Antibody substitutions at the surface of an ABM domain-containing protein

The surface that this antibody Fv covers on its target, an ABM domain-containing protein, consists of a helical stretch and a nearby strand and loop, with hydrophobic side chains set among charged ones. All structures and binding outcomes described here are computational estimates, and none has been measured.

Target sequence: MFTRIVKMQFRQEELESFLSNFEEVKEKIRNFPGCRFLELYRDKNNETIFFTYSRWEDEADLEKYRNSPLFKKVWSQTKPMFSKRAEAWSVDTLLCLQ

Starting antibody: VH: QVQLQESGPGLVKPSETLSLTCTVSGFPMSFFFYHWVRQAPGKGLEWLGVIFYKGDTSYNTPFTSRLTISVDTSKNQFSLKLSSVTAADTAVYYCARGLKKSLSHWGQGTLVTVSS VL: EIVLTQSPDFQSVTPKEKVTITCRASQSVGDNLHWYQQKPDQSPKLLIKHATTLESGIPSRFSGSGSGTDFTLTINSLEAEDAATYYCQQGYTSLVTFGQGTKLEIK

The two are predicted to dock like this:
């Protein structure tokens, strides 16, 4: 189990289009084999900055997702909306306090 | 392309509850904030409150004891209930949507008259 | 409560002139200040968000400036269709407030 964090920054005019697209695909992503958790964040100060936080059973599951028709469609629609290149991190959880 | 439409009674008796519904069409409700704003005849805009699509609310201070805003995303609707109305509550009532705290889309407004 | 005070309350203006409307907040609202146009018997229409960002579909003769407590809406080369009431609105706090409005009329 590991965490995938993606930072995206959009052009101001693309915000509603991004959210509409995400609404359409959010359940398909969440139910992709190996995905165990998915959240979408918007920065409190800069409304053009968004993050996805997801948890995956194995790196191979994320790689299958990233090579899937679902991802290719999602990314081809989303990437042109960015004002800056997206950044992503795959991280191990070193500590979790409940 | 998103459209907001207010509906409800145009006449309400004093001391009764004003109840309005806003139907949101052309776009899903998810991720947005939904506002009620009113305007008394010849007066300025008065913000009543807001609801996030997940149900979190904030109300303008004078209305905290009388106002309830609710949302039902499965019906593409959010609503206003204002209890114990008086003639001072006579206004055009607008529903509106925004991504954050700016109100980018507005309904046409509906006049509600409080009269015996 | 954050009080927004607009100036002037009313202005009679000539087409093609430059018009400025000010909005002063009782405390800092950062850039969380937005401008609306309302024509008679119509709903308000968002013109400018976050002090300076022009909403899609709004003519480029409209512009906004300022931050913190002092904000300005500018109409460069007024057109007859710009006769309306203009409102500022802050969303910095959970308690949204509007200014009292500025009415523009054409001479």
């Amino acid at each position: 189990m590991f965490t995938r964090i993606v930072k995206m920054q959009f052009r101001q005019e693309e915000l509603e289009s991004f959210l509409s697209n995400f609404e359409e695909v959010k359940e398909k992503i969440r139910n992709f084999p190996g995905c165990r958790f998915l959240e979408l964040y918007r920065d409190k100060n800069n409304e053009t900055i968004f993050f996805t936080y997801s948890r995956w059973e194995d790196e191979a599951d994320l790689e299958k997702y990233r090579n899937s028709p679902l991802f290719k469609k999602v990314w081809s629609q989303t990437k042109p909306m960015f004002s800056k290149r997206a950044e992503a991190w795959s991280v191990d959880t070193l500590l979790c306090l409940q | 392309q998103v459209q907001l439409q207010e509906s409800g009674p145009g006449l309400v008796k004093p001391s009764e509850t004003l109840s309005l519904t806003c139907t949101v069409s052309g776009f899903p409700m998810s991720f947005f904030f939904y506002h009620w704003v009113r305007q008394a005849p010849g007066k300025g805009l008065e913000w009543l409150g807001v609801i996030f699509y997940k149900g979190d609310t904030s109300y303008n201070t004078p209305f905290t004891s009388r106002l309830t805003i609710s949302v039902d995303t499965s019906k593409n609707q959010f609503s206003l209930k204002l209890s114990s109305v008086t003639a001072a509550d006579t206004a055009v009532y607008y529903c509106a949507r925004g991504l954050k705290k700016s109100l980018s889309h507005w309904g046409q407004g509906t006049l509600v008259t409080v009269s015996s | 409560e954050i009080v927004l005070t607009q100036s002037p309350d009313f202005q009679s203006v000539t087409p093609k002139e430059k018009v400025t409307i000010t909005c002063r907040a009782s405390q800092s609202v950062g850039d969380n200040l937005h401008w609306y146009q309302q024509k008679p018997d119509q709903s308000p229409k968002l013109l400018i968000k976050h002090a300076t960002t022009l909403e899609s579909g709004i003519p480029s003769r409209f512009s906004g400036s300022g931050s913190g407590t002092d904000f300005t809406l500018t109409i460069n080369s007024l057109e007859a269709e710009d006769a309306a009431t203009y409102y500022c609105q802050q969303g910095y706090t959970s308690l949204v407030t509007f200014g009292q409005g500025t009415k523009l009329e054409i001479k």

Antibody residues are marked HC for heavy chain or LC for light chain, and numbering is sequential along each chain shown. Each mutant is made from the current lead and compared with it, beginning with the starting antibody.

The first mutant carries HC p.Leu99Val in CDR-H3. The leucine rests against target Leu15 and Arg42, and its backbone hydrogen bonds to that arginine. Predicted affinity decreases. The mutant cannot be placed reliably on the target, so its contacts are unknown, but the shorter, beta-branched valine may fit this spot less well.

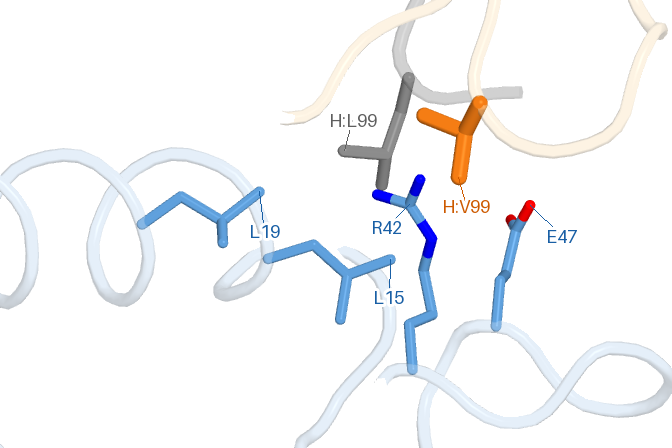
HC p.Leu99Val, with the old side chain in gray, the new one in orange, and target Leu15, Leu19, Arg42 and Glu47 in blue. Only one of the repeated predictions is pictured each time, with dashes for its possible hydrogen bonds; the text follows the consensus of the predictions, so the two can differ.

The next mutant combines HC p.Phe32Tyr in CDR-H1 with LC p.Thr53Ile and LC p.Glu55Gln in CDR-L2. The phenylalanine lies against target Glu16 and Leu19, while neither LC residue has a lasting contact. The predicted effect is positive, and all three substitutions enter the current lead. HC Tyr32 keeps both partners, LC Ile53 gains a contact with target Gln12, and LC Gln55 stays unengaged. Elsewhere, packing is lost between HC Phe31 and target Leu40, HC Leu99 and target Arg42, and HC Lys100 and target Glu47. The isoleucine contact may help, but the credit cannot be assigned to any one substitution.

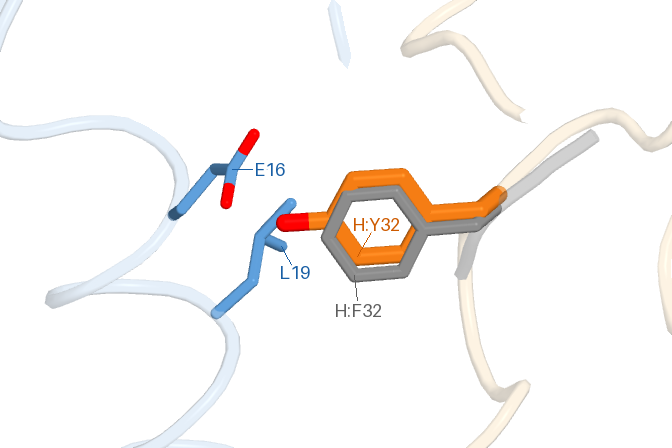
HC p.Phe32Tyr beside target Glu16 and Leu19.

LC p.Ser94Asp replaces a CDR-L3 serine that has no regular partner on the target. It is favored by the calculation and is carried forward. The aspartate adds a negative charge but finds no partner either, so the contacts do not explain the gain.

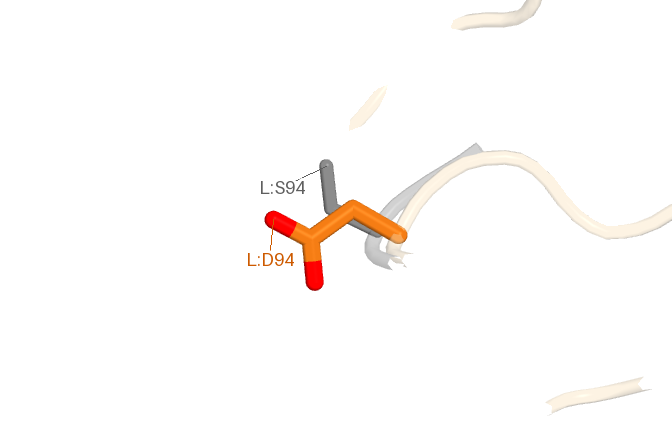
LC p.Ser94Asp, with no target residue near enough to be drawn.

HC p.Phe27Leu, HC p.Pro28Leu and HC p.Arg97Leu come together. The phenylalanine touches target Ser20, the proline touches target Glu23, and the arginine forms a salt bridge with target Glu16. The combination is predicted to destabilize the complex greatly. Of the new leucines, only HC Leu28 keeps its partner, although HC Leu99 now reaches target Glu16 and Leu19, and HC Lys100 regains target Glu47. Loss of the salt bridge is a plausible cause, since leucine cannot offset a carboxylate's charge, but this mutant does not isolate it.

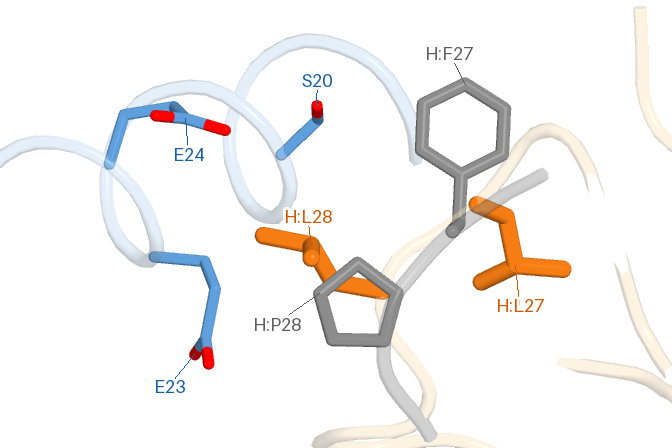
HC p.Pro28Leu and HC p.Phe27Leu near target Ser20, Glu23 and Glu24.

LC p.Lys49Ser alters a framework lysine that, in the current lead, lies against target Gln12 and forms a salt bridge with target Glu47. The predicted effect is negative. Serine holds neither contact, probably because it lacks both the reach and the charge. A framework residue can thus be a working part of an interface.

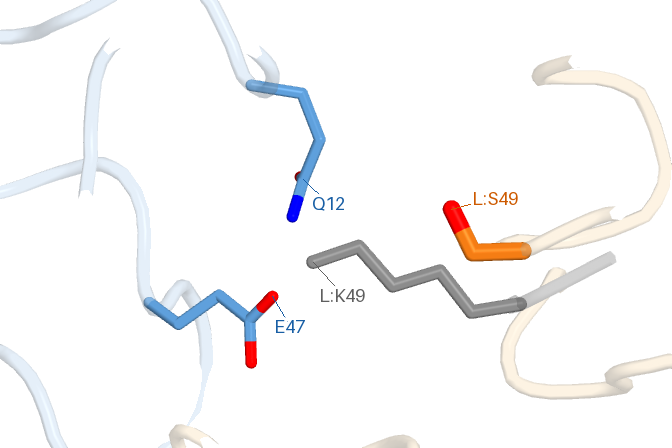
LC p.Lys49Ser with target Gln12 and Glu47.

With HC p.Arg97Gln, only the CDR-H3 arginine paired with target Glu16 changes. Predicted affinity falls. The glutamine makes no persistent contact, and HC His105 forms a hydrogen bond to the glutamate instead. That bond apparently does not make up for the lost charge pair.

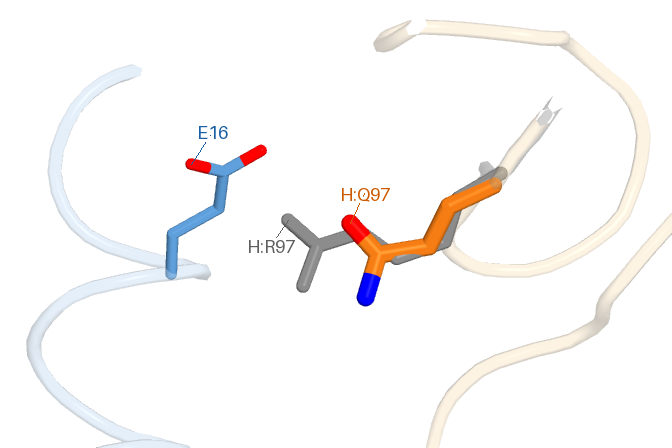
HC p.Arg97Gln with target Glu16.

HC p.Leu99Tyr puts an aromatic ring where leucine touches target Leu15 and bonds through its backbone to target Arg42. The calculation strongly disfavors it. No dependable binding geometry emerges. Taken with the valine result, this suggests a site that suits the shape of leucine, with tyrosine probably too bulky.

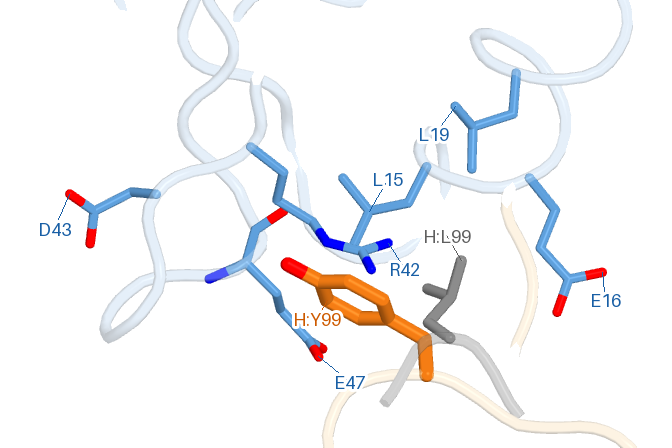
HC p.Leu99Tyr laid onto the current lead's pose, among target Leu15, Glu16, Leu19, Arg42, Asp43 and Glu47.

HC p.Tyr32Leu exchanges the ring lying against target Glu16 and Leu19 for an aliphatic side chain. Predicted affinity is essentially unchanged, and the current lead keeps its tyrosine. The leucine only grazes target Leu19, so neither the ring nor its full set of contacts seems essential when the replacement is hydrophobic.

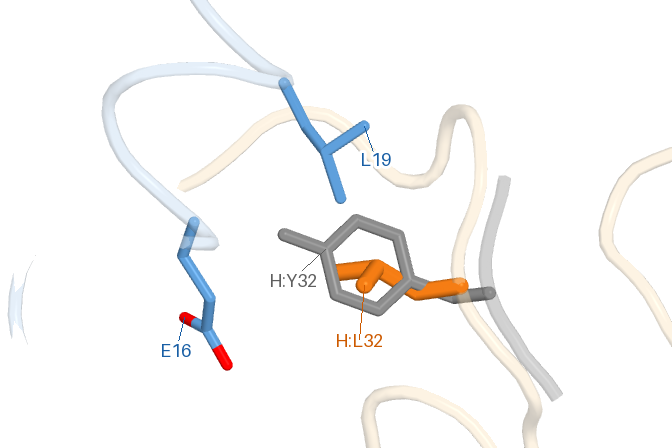
HC p.Tyr32Leu beside target Glu16 and Leu19.

At the same position, HC p.Tyr32Lys introduces a positive charge where tyrosine meets target Glu16 and Leu19. The predicted effect is strongly negative, and the calculation settles on no reliable arrangement of the complex. Despite the nearby glutamate, the likely problem is the cost of partly burying a charged group beside the target's leucine.

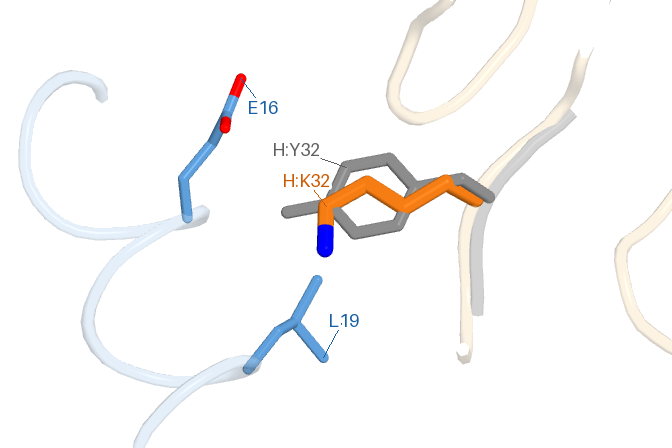
HC p.Tyr32Lys beside target Glu16 and Leu19.

Another mutant joins HC p.Ser30Glu, HC p.Phe31Tyr and LC p.Lys49Pro. The serine hydrogen bonds to target Glu23, the phenylalanine sits on target Leu19, Phe22 and Glu23, and the lysine engages target Gln12 and Glu47. Predicted affinity decreases sharply. The modelled complex is too uncertain to give contacts, and each substitution could contribute: glutamate may repel target Glu23, tyrosine brings a hydroxyl to a hydrophobic patch, and proline removes a charge while constraining the framework backbone.

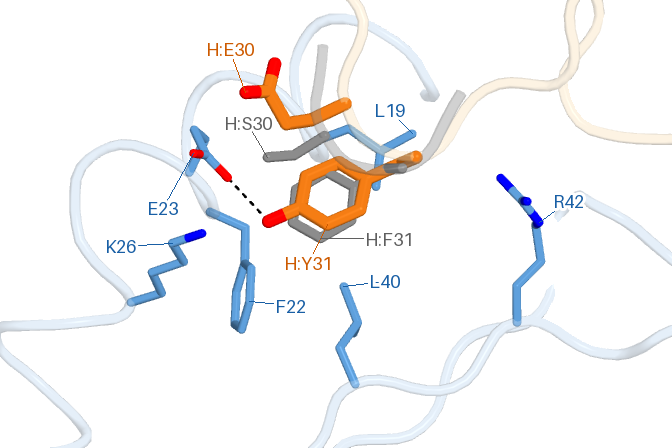
HC p.Phe31Tyr and HC p.Ser30Glu with target Leu19, Phe22, Glu23, Lys26, Leu40 and Arg42.

HC p.Phe27Leu now appears alone, replacing the CDR-H1 ring that touches target Ser20. The predicted effect is neutral, so the current lead stands. Leucine just brushes the serine, which suggests that this contact matters little. The large loss in the earlier triple leucine mutant therefore probably involves its other substitutions.

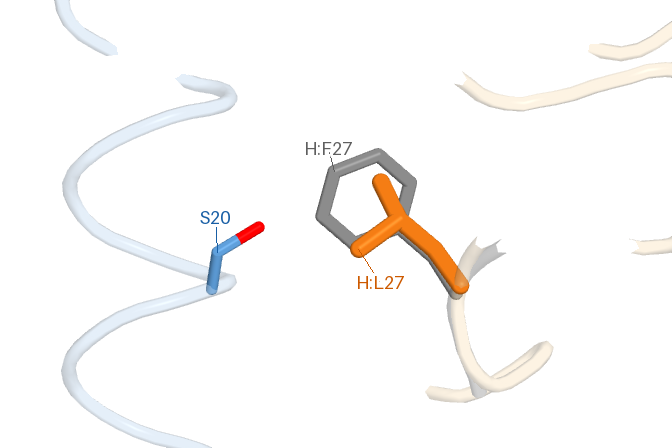
HC p.Phe27Leu next to target Ser20.

HC p.Arg97Asn places a short amide at the site of the salt bridge to target Glu16. It is predicted to destabilize the complex. Asparagine has no lasting hold on the target, while HC Tyr32 gains a hydrogen bond to target Glu16, HC Leu99 touches target Leu19 and HC Lys100 touches target Glu47. Every uncharged replacement tried for this arginine accompanies a loss despite new contacts nearby, which points to the value of the salt bridge.

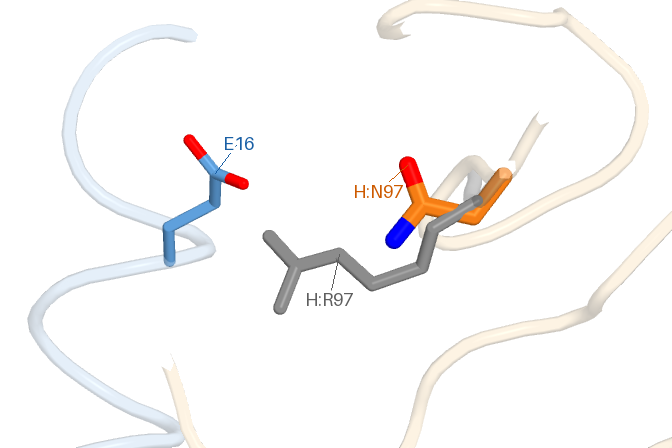
HC p.Arg97Asn with target Glu16.

HC p.Pro28Glu, HC p.Leu99Asp and LC p.Ile53Val alter residues that contact, respectively, target Glu23, target Leu15 and Arg42, and target Gln12. Together they are heavily disfavored by the calculation, which yields no trustworthy placement. An acid facing target Glu23 and another beside the hydrophobic target Leu15 are both plausible liabilities, though their effects cannot be separated from that of the smaller valine.

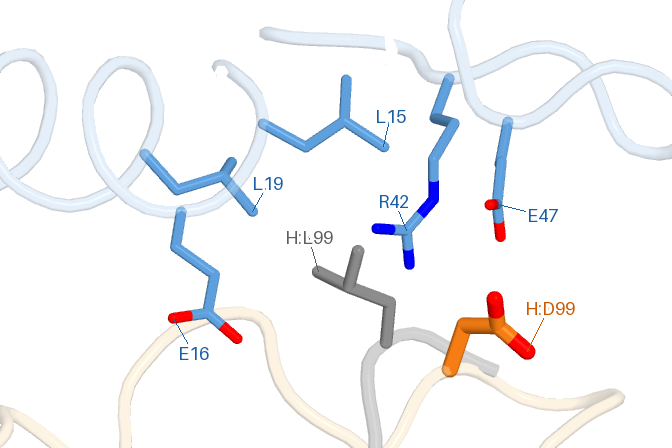
HC p.Leu99Asp among target Leu15, Glu16, Leu19, Arg42 and Glu47.

HC p.Pro28His changes only the CDR-H1 proline resting on target Glu23. Predicted affinity increases, and this mutant becomes the current lead. Histidine keeps the packing and adds a hydrogen bond to the glutamate, which proline cannot donate. That bond is the likely source of the gain, which comes even though HC Phe27 loses its contact with target Ser20.

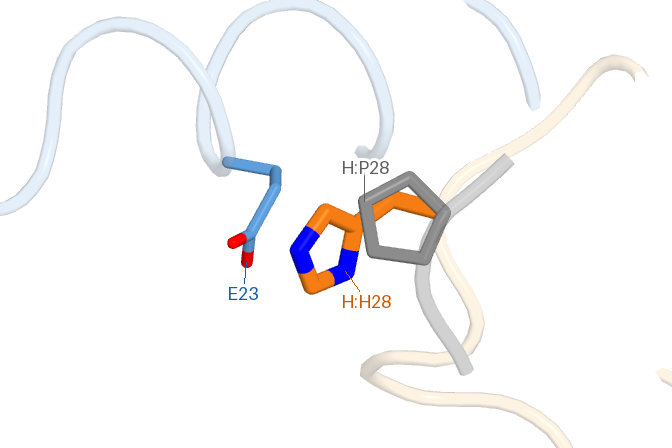
HC p.Pro28His next to target Glu23.

HC p.Lys101Tyr replaces a CDR-H3 lysine with no persistent target contact. The substitution is predicted to stabilize the complex and is retained. Tyrosine makes no regular contact either, but neighboring HC Lys100 loses its packing against target Arg42 and its hydrogen bond to the backbone of target Lys44, ending up near that lysine's like charge. These shifts look unfavorable and leave the improvement unexplained.

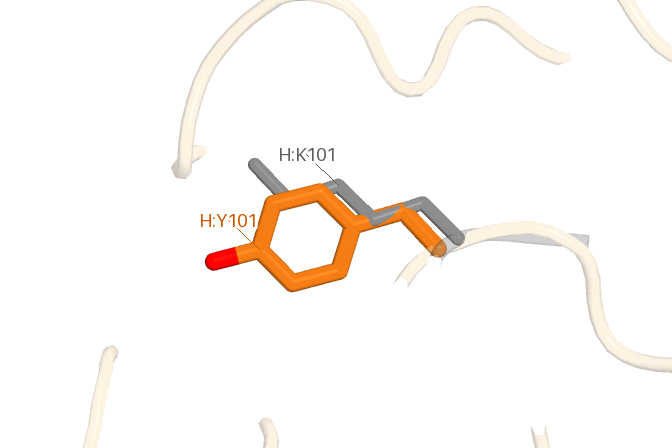
HC p.Lys101Tyr, with no target residue close enough to show.

HC p.Phe31Pro replaces the ring spanning target Leu19, Phe22 and Glu23. There is a large decrease in predicted affinity. Proline touches only target Leu19, so it probably leaves much of this helical patch uncovered, and its restricted backbone may also distort CDR-H1.

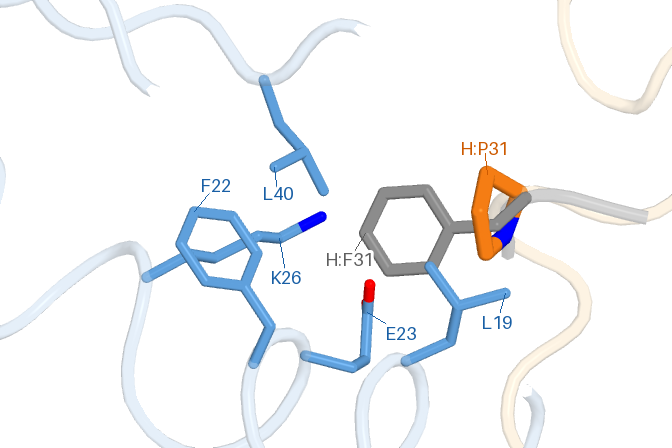
HC p.Phe31Pro with target Leu19, Phe22, Glu23, Lys26 and Leu40.

HC p.Tyr32His puts a smaller ring in place of the tyrosine against target Glu16 and Leu19. The predicted effect is negative and large. Histidine touches the glutamate and hydrogen bonds to it, but loses target Leu19. Since phenylalanine, tyrosine and leucine are accepted here while lysine and histidine are not, hydrophobic character seems to matter more than an added polar bond.

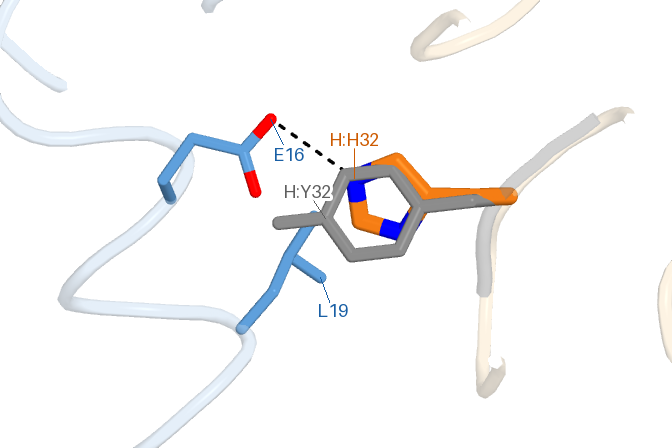
HC p.Tyr32His beside target Glu16 and Leu19.

HC p.Ser30Phe, HC p.Tyr32Arg and HC p.Leu99Tyr together replace the serine bonded to target Glu23, the tyrosine on target Glu16 and Leu19, and the leucine at target Leu15 and Arg42. Predicted affinity drops steeply, and the binding geometry is unresolved. HC p.Leu99Tyr is strongly disfavored alone in an earlier lead and may suffice to explain this, although losing the serine hydroxyl and placing a charge beside target Leu19 could add to the cost.

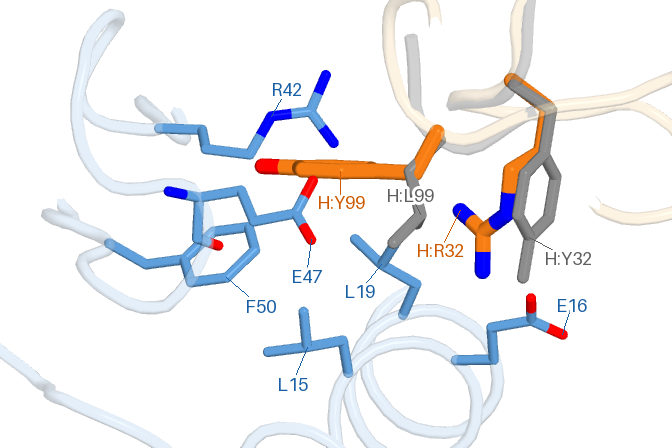
HC p.Leu99Tyr and HC p.Tyr32Arg laid onto the current lead's pose, with target Leu15, Glu16, Leu19, Arg42, Glu47 and Phe50.

The best design overall carries HC p.Pro28His, HC p.Phe32Tyr, HC p.Lys101Tyr, LC p.Thr53Ile, LC p.Glu55Gln and LC p.Ser94Asp. The calculation favors it over the starting antibody by a wide margin and models its interface with confidence.

Final antibody: VH: QVQLQESGPGLVKPSETLSLTCTVSGFHMSFYFYHWVRQAPGKGLEWLGVIFYKGDTSYNTPFTSRLTISVDTSKNQFSLKLSSVTAADTAVYYCARGLKYSLSHWGQGTLVTVSS VL: EIVLTQSPDFQSVTPKEKVTITCRASQSVGDNLHWYQQKPDQSPKLLIKHATILQSGIPSRFSGSGSGTDFTLTINSLEAEDAATYYCQQGYTDLVTFGQGTKLEIK

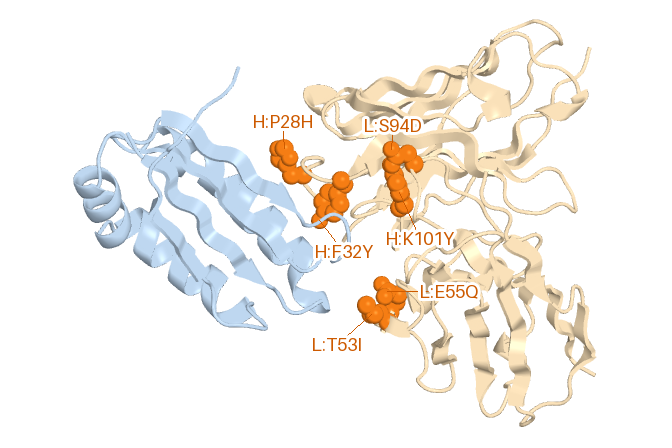
The whole final complex, with the target in pale blue, the antibody in pale orange and the side chains that differ from the start as orange spheres.

For this target, the predictions favor hydrophobic contacts flanked by partners for its glutamates. The hydrophobic part calls for a broad ring like HC Phe31 over target Leu19 and Phe22, a largely nonpolar residue like HC Tyr32 beside target Leu19, and HC Leu99 against target Leu15 with its backbone bonded to target Arg42. Target Glu16 is best served by the positive charge of HC Arg97, and target Glu23 by the hydrogen bond donors HC His28 and HC Ser30. Target Glu47 pairs with LC Lys49 and, in the final model, hydrogen bonds to LC His50, while LC Lys49 and LC Ile53 cover target Gln12. HC Tyr101 and LC Asp94 are favored without a direct contact to explain why, and HC position 27 tolerates leucine.

The predictions argue against removing either salt bridge, swapping HC Leu99 for the smaller valine or larger tyrosine, putting proline at HC position 31, or placing lysine or histidine at HC position 32. Acidic residues facing target Glu23 also look unwise, although that evidence comes only from combined substitutions.